The target is the TRAM domain of RimO, the ribosomal protein uS12 methylthiotransferase, from Chloroflexus aurantiacus. Its site is a surface of β-strands and adjoining loops, and the binder is an antibody Fv.

Target sequence: QRWVGRTIKVLIEGNGTADDGSALSIGRSFRDAPEIDGQVFVWGNYPAGTMIPVQVTQATAYDLWGEALS

Starting design: VH: QVQLVQSGAEVKKPGASVKVSCKGSGYTSTVQPIHWVRQAPGQRLEWIGEILMIFGTAKYNQKFKGRVTLTVDISASTAYMELSSLRSEDTAVYYCARLIIRRSGLQFFIWGQGTLVTVSS VL: DVVMTQSPLSLPVTPGEPASISCRSSQSLLLGNGNSNLNWYLQKPGQSPQLLIYGVSNRASGVPDRFSGSGSGTDFTLKISRVEAEDVGVYYCMQLLHAPVTFGQGTKVEIK

Computed backbone of the complex, before any changes:
């Protein structure tokens, strides 16, 4: 998919637990990817209000999923 | 395991509205979205939209934007889909579905049992 | 839209015999990690679709090992090594990598 493998800036808006018990955070893309209209899900627990770089690892039809870069 | 239970079948006249409920049970995440999909007779499955329970934020298929409203009641673990200005072509089985995504990147839907909505004069 | 094409659309089988269903997508379903995002669902008469196989070849919990999936990219196959009476229904392949989510036409499996 177009975004898989790319790094985008994600503003974290909240976090919780995925259906399998894993920590999962939710955010939206910031200015560097304005075409992204969906949520960006980030594996791990990151505080709301944090801006982090995320490498996109997967796309669904409507959402992006990724890992935070350390 | 995640289970999704939907409200019962509905018969409506053109121009009316319908509201279908989808209650989750078992372990239910508020961070992963609930999707809505329909299947009209003889047609392929069609995505309607998705909603995040944690924020109540929804995305819609452009085809339905303006006629569909997705909402949630977090305390009841229930998502709702309301479709207004019904037409005969809206006759379909409506499904809620939860997208399960594994960290490996594999993903799939778990479906509710479906709700038949019949629109006839 | 990504077109998912199943073959055959109708598949009468004798109990105990094998069955095979093909699914072709009009665009690649490869993820960046080499996995393909292709799922198989079974809709038994009067029921909602139930997950059978996810990610091409992974059986969902409780799915008997007579079901297997294979393929990559654009060409995928579901096989049933020995069809049983409980396997009747409509089988769908589905992609959810490309907007909008699309399904194959369905393959109706029935006992002859």

Numbering is sequential along each chain and follows no antibody scheme. The site combines nonpolar and aromatic residues (L24, I26, F41, W43, Y62, W65) with acidic ones (D19, D63, E67). All structures and effects on binding are a model's predictions, presumably reasonable but not measured. Each trial is made from and compared with the reference, the best design so far.

## Trial 1: heavy-chain V31L

Heavy-chain V31L leaves predicted affinity about the same and is not kept. In CDR-H1, valine rests against target G16, L24 and I26, whereas leucine reaches N15 and gives up I26. This patch appears to tolerate a slightly longer nonpolar side chain.

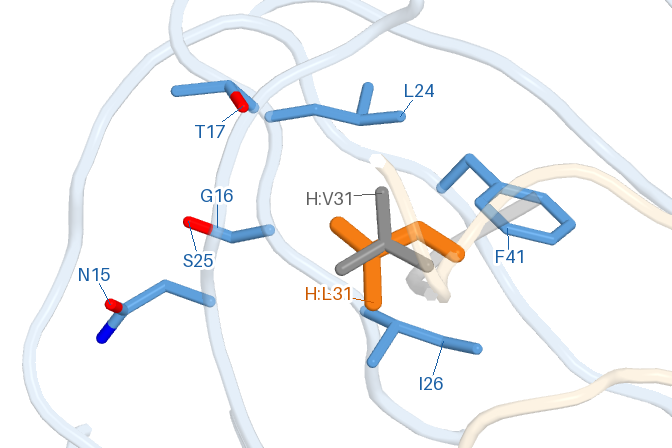
Heavy-chain V31L near target G16, L24 and I26, with the old side chain gray, the new one orange and target residues blue. In every panel, a dashed line is a polar contact in that particular model; the text follows the consensus of the predictions, so the two can differ.

## Trial 2: heavy-chain T28N+V31M

Heavy-chain T28N+V31M is level with the reference by the score, so neither substitution is retained. Position 28 only grazes target D19 in either form. Methionine keeps valine's partners and adds target N15, T17 and S25, yet the wider contact brings the pair no evident advantage.

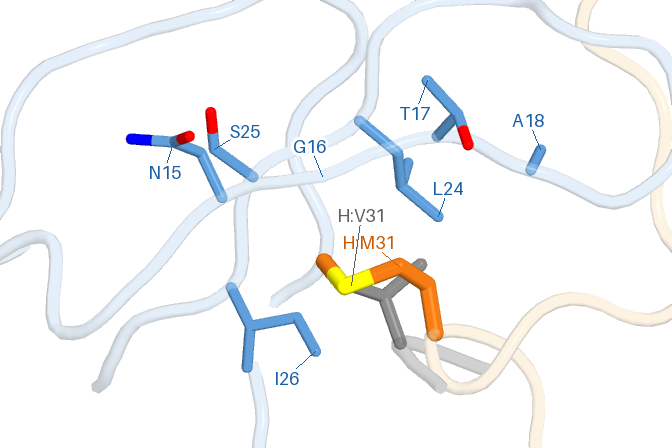
Heavy-chain V31M with target residues including N15, T17, L24 and I26.

## Trial 3: light-chain L97G

Light-chain L97G is expected neither to help nor to hurt, and leucine stays. This CDR-L3 residue only brushes target Q1, A59, T60 and A61, and glycine retains just a faint contact with Q1. There is probably little packing to lose.

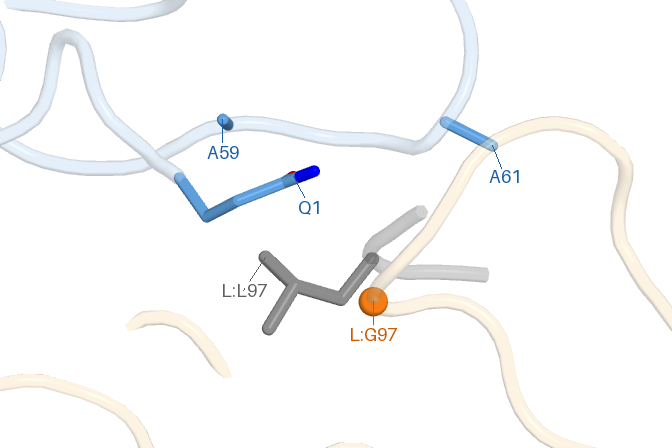
Light-chain L97G beside target Q1, A59 and A61.

## Trial 4: light-chain V101P

With light-chain V101P, predicted affinity increases, and the variant becomes the reference. Valine in CDR-L3 lies against target Y62 and hydrogen-bonds to it through its backbone. Proline, which has no backbone NH, sits against A61 instead. Heavy-chain K59 loses its hydrogen bond to target Y62 and its salt bridge with D63, and heavy-chain Q107 leaves target T60. These contacts do not explain the gain, though proline may hold the loop in a favorable shape.

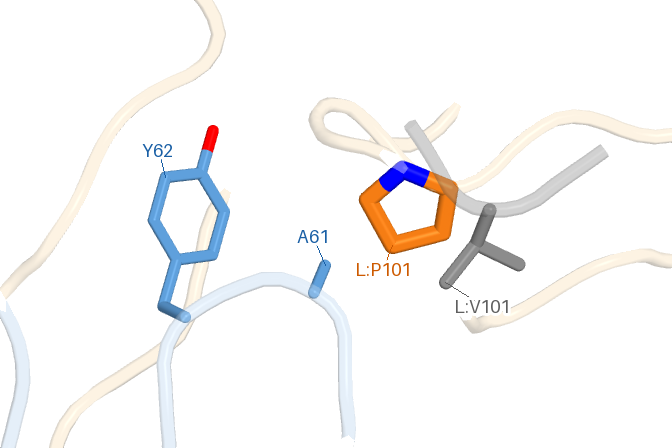
Light-chain V101P beside target A61 and Y62.

## Trial 5: heavy-chain L52I

By the model, heavy-chain L52I is about as likely to bind as the reference, which stands. Both CDR-H2 side chains touch target Q39 and F41, but isoleucine, which branches nearer the backbone, misses I26. Heavy-chain Q32 also stops packing against target D19. Neither loss appears costly.

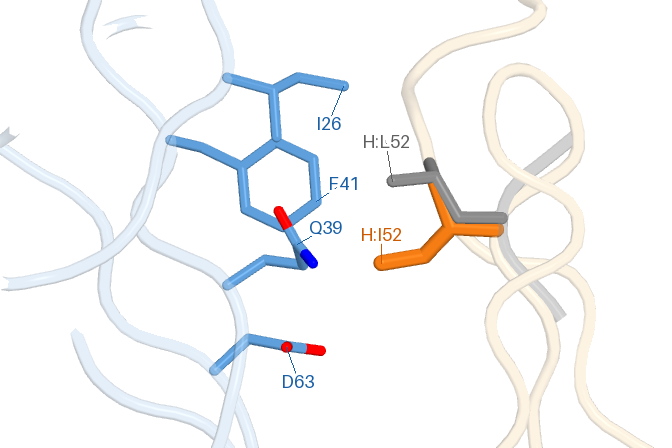
Heavy-chain L52I with target I26, Q39, F41 and D63.

## Trial 6: heavy-chain F55Y + light-chain L96D

Heavy-chain F55Y + light-chain L96D makes little difference to predicted affinity and is set aside. In CDR-H2, tyrosine preserves packing with target E13 and I26 and adds hydrogen bonds to the backbone of E13 and G14. In CDR-L3, aspartate keeps leucine's contacts with target T60 and A61 and adds a hydrogen bond to the A61 backbone.

Meanwhile, heavy-chain I101 engages target D19 and W43, and heavy-chain Q32 releases target A18 and D19. The new hydrogen bonds may only repay the cost of taking polar groups out of water.

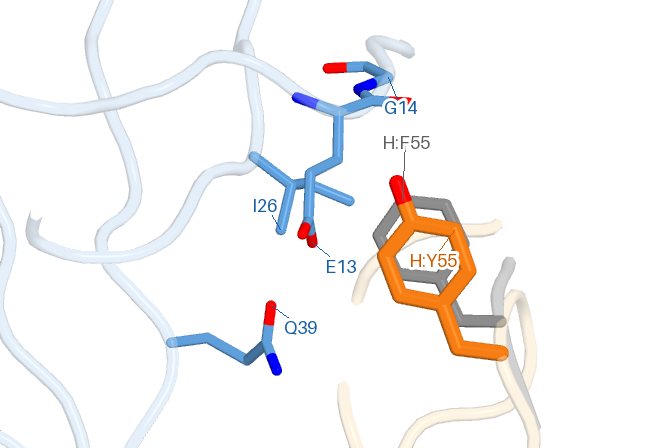
Heavy-chain F55Y with target E13, G14, I26 and Q39.

## Trial 7: light-chain L31D+P100V

Light-chain L31D+P100V is neither superior nor inferior by the score and is not adopted. Position 31 in CDR-L1 goes from no stable contact to skimming target Q58. In CDR-L3, valine settles against target Y62, which proline hardly reaches. Contacts also shift between heavy-chain S29, V31 and Q32 and the target stretch from N15 to D19, where gains and losses may cancel.

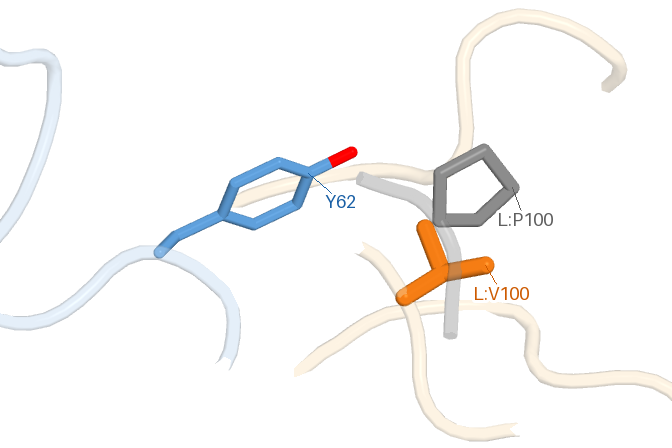
Light-chain P100V beside target Y62.

## Trial 8: heavy-chain F55Y

On its own, heavy-chain F55Y has no clear expected effect, so phenylalanine remains. The ring stays on target I26 and trades E13 for Q39, without the hydrogen bonds of trial 6, which suggests that those are not robust. Elsewhere, heavy-chain Q107 gains a hydrogen bond to the target A59 backbone, and heavy-chain L52 loses target I26.

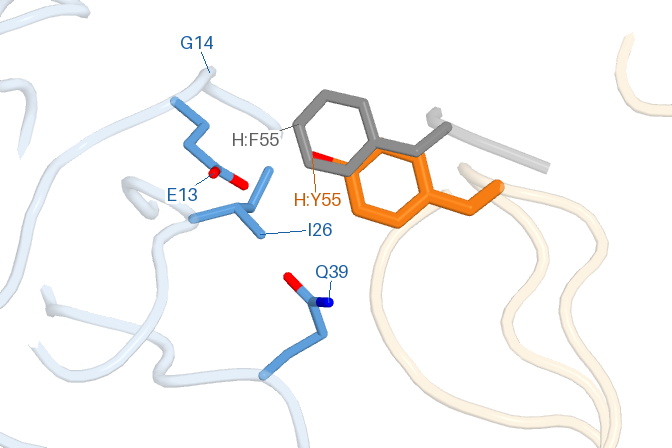
Heavy-chain F55Y near target E13, G14, I26 and Q39.

## Trial 9: heavy-chain P33I

Heavy-chain P33I is expected to help greatly and joins light-chain V101P in the reference. Proline at this CDR-H1 position has no lasting target contact, while isoleucine packs against target F41.

The loop's other contacts rearrange too. Heavy-chain T30 gains backbone hydrogen bonds with target T17, and heavy-chain S29 switches its hydrogen bond from T17 to target D19. Heavy-chain Q32 loses its packing with target A18 and its bond to D19. Covering the nonpolar F41 ring plausibly drives the gain, although freeing the backbone from proline may contribute.

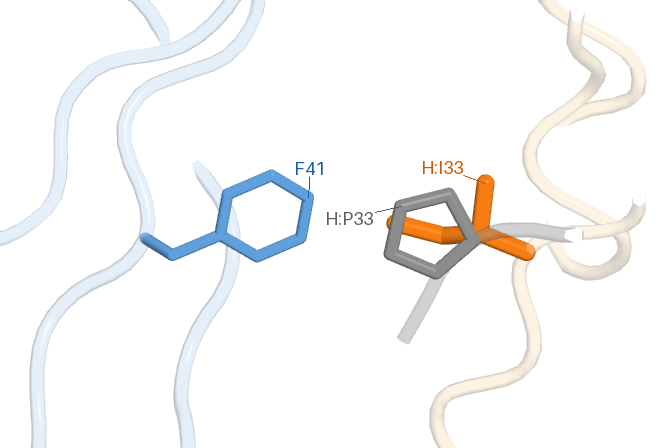
Heavy-chain P33I beside target F41.

## Trial 10: light-chain L31D

Predicted affinity holds steady with light-chain L31D, and the reference is unchanged. Leucine now has a glancing contact with target A59, and aspartate has no consistent partner. As in trial 7, the position seems peripheral.

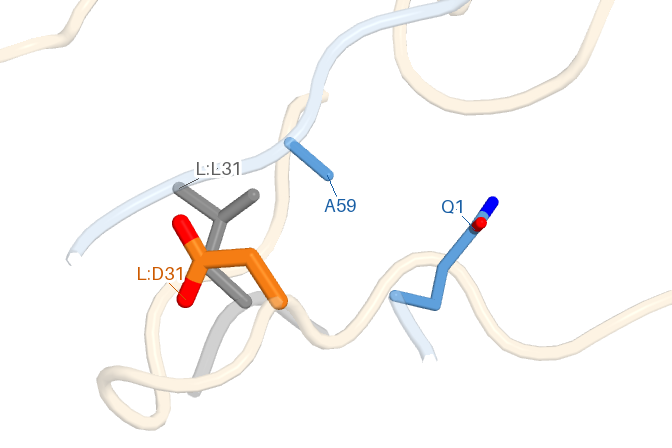
Light-chain L31D with target Q1 and A59.

## Trial 11: heavy-chain V31N

Heavy-chain V31N is far less likely to bind, by the model, and valine is retained. In this reference, valine nestles among target G16, T17, L24, I26 and F41, and its backbone hydrogen-bonds with that of T17. Asparagine also bonds to the T17 backbone but packs only against G16 and I26. Since leucine and methionine are tolerated in the starting design, the likely problem is a polar amide on a hydrophobic patch.

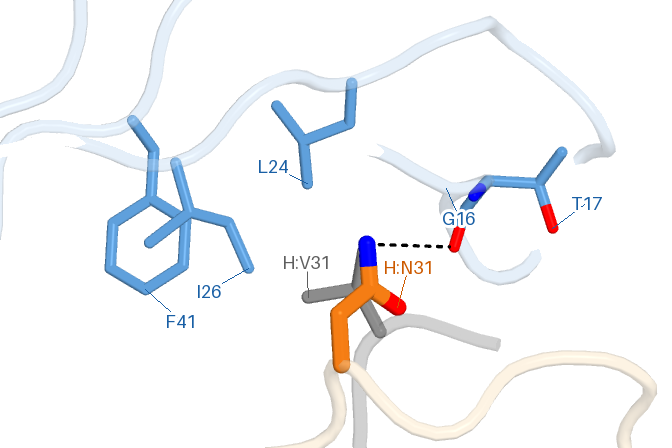
Heavy-chain V31N among target G16, T17, L24, I26 and F41.

## Trial 12: light-chain L96F

Light-chain L96F roughly ties with the reference by the score and is not kept. Leucine here only skirts target T60 and A61, whereas phenylalanine lies against both and makes a backbone hydrogen bond with A61. Leucine and aspartate make that bond in other variants, so it seems not to need a particular side chain.

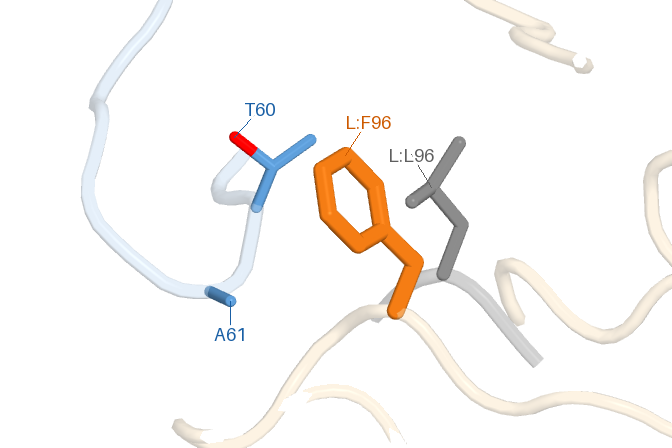
Light-chain L96F beside target T60 and A61.

## Trial 13: heavy-chain T57I+R103H

Heavy-chain T57I+R103H is expected to be neutral and is not carried forward. In CDR-H2, isoleucine forfeits threonine's hydrogen bond to target Q39. In CDR-H3, histidine keeps the backbone bond to target D20 and the packing with W43, but replaces the E67 salt bridge with a hydrogen bond. Heavy-chain K59 also loses its bond to the target D37 backbone. Histidine may preserve enough of arginine's role to avoid a penalty.

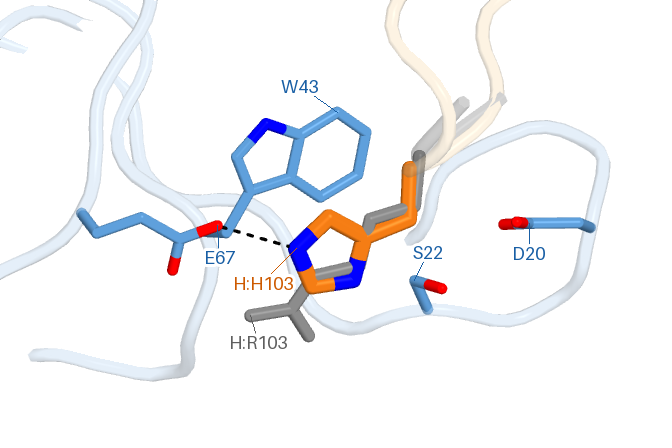
Heavy-chain R103H with target D20, S22, W43 and E67.

## Trial 14: heavy-chain S29R+Q107F

Heavy-chain S29R+Q107F is superior by the score, and both substitutions enter the reference. Serine touches target A18 and hydrogen-bonds to D19. Arginine instead pairs its backbone with that of target T17, while heavy-chain T30 loses its bonds there. In CDR-H3, glutamine contacts target W65, and phenylalanine spans both W65 and T60. Broader aromatic packing is a plausible cause, but neither substitution is tested alone, so the credit stays with the pair.

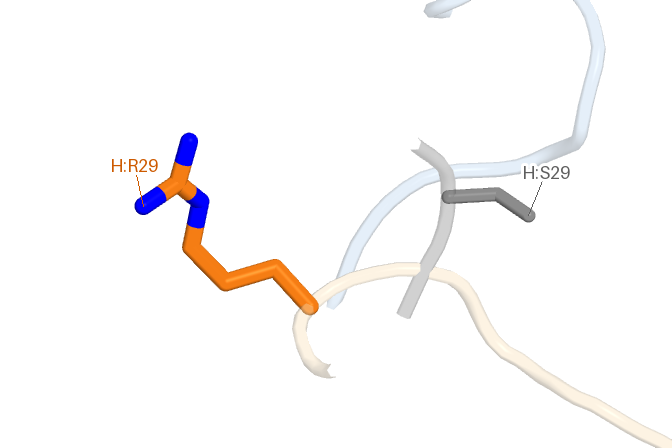
Heavy-chain S29R, with the old binder laid onto the new pose and no target residue close enough to draw.

## Trial 15: heavy-chain E50R

Heavy-chain E50R leaves predicted affinity essentially unchanged, and the reference stands. Glutamate in CDR-H2 sits near the like charge of target D63, and arginine turns this into a salt bridge. Heavy-chain T57 also gains a hydrogen bond to target Q39, and heavy-chain K59 packs against target D37. These favorable-looking contacts leave the flat outcome unexplained.

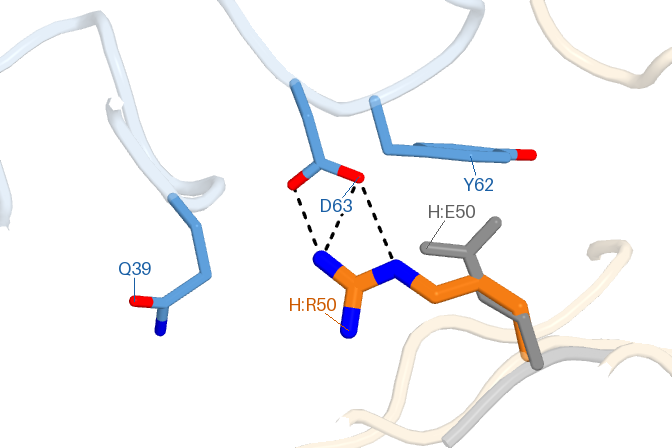
Heavy-chain E50R with target Q39, Y62 and D63.

## The final design and the target's preferences

The best design overall comes from trial 14 and carries heavy-chain S29R+P33I+Q107F with light-chain V101P. Its predicted affinity is far above that of the start, and its interface is modelled with confidence.

Final design: VH: QVQLVQSGAEVKKPGASVKVSCKGSGYTRTVQIIHWVRQAPGQRLEWIGEILMIFGTAKYNQKFKGRVTLTVDISASTAYMELSSLRSEDTAVYYCARLIIRRSGLFFFIWGQGTLVTVSS VL: DVVMTQSPLSLPVTPGEPASISCRSSQSLLLGNGNSNLNWYLQKPGQSPQLLIYGVSNRASGVPDRFSGSGSGTDFTLKISRVEAEDVGVYYCMQLLHAPPTFGQGTKVEIK

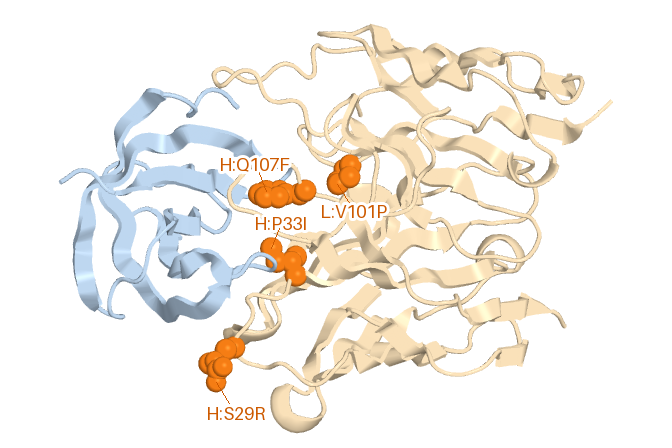
The whole final complex, with the target pale blue, the binder pale orange and side chains that differ from the start as orange spheres.

The predictions favor nonpolar cover for target L24, I26 and F41, with valine or a similar side chain at heavy-chain 31 and isoleucine at heavy-chain 33. An aliphatic residue at heavy-chain 52 and an aromatic one at 55 complete this patch. The predictions also favor heavy-chain R29 and F107 together, with the ring against target T60 and W65, and proline at light-chain 101 beside target A61.

In the modelled CDR-H3, heavy-chain I101 covers target W43 and W65, while heavy-chain R98 and R103 pair with target D19 and E67, respectively. Of these, only position 103 is varied, and it appears to accept histidine.

The clearest thing to avoid is a polar residue such as asparagine at heavy-chain 31. Extra hydrogen bonds at heavy-chain 55, a salt bridge at heavy-chain 50 and the substitutions tried at light-chain 31, 96, 97 and 100 bring no clear predicted benefit.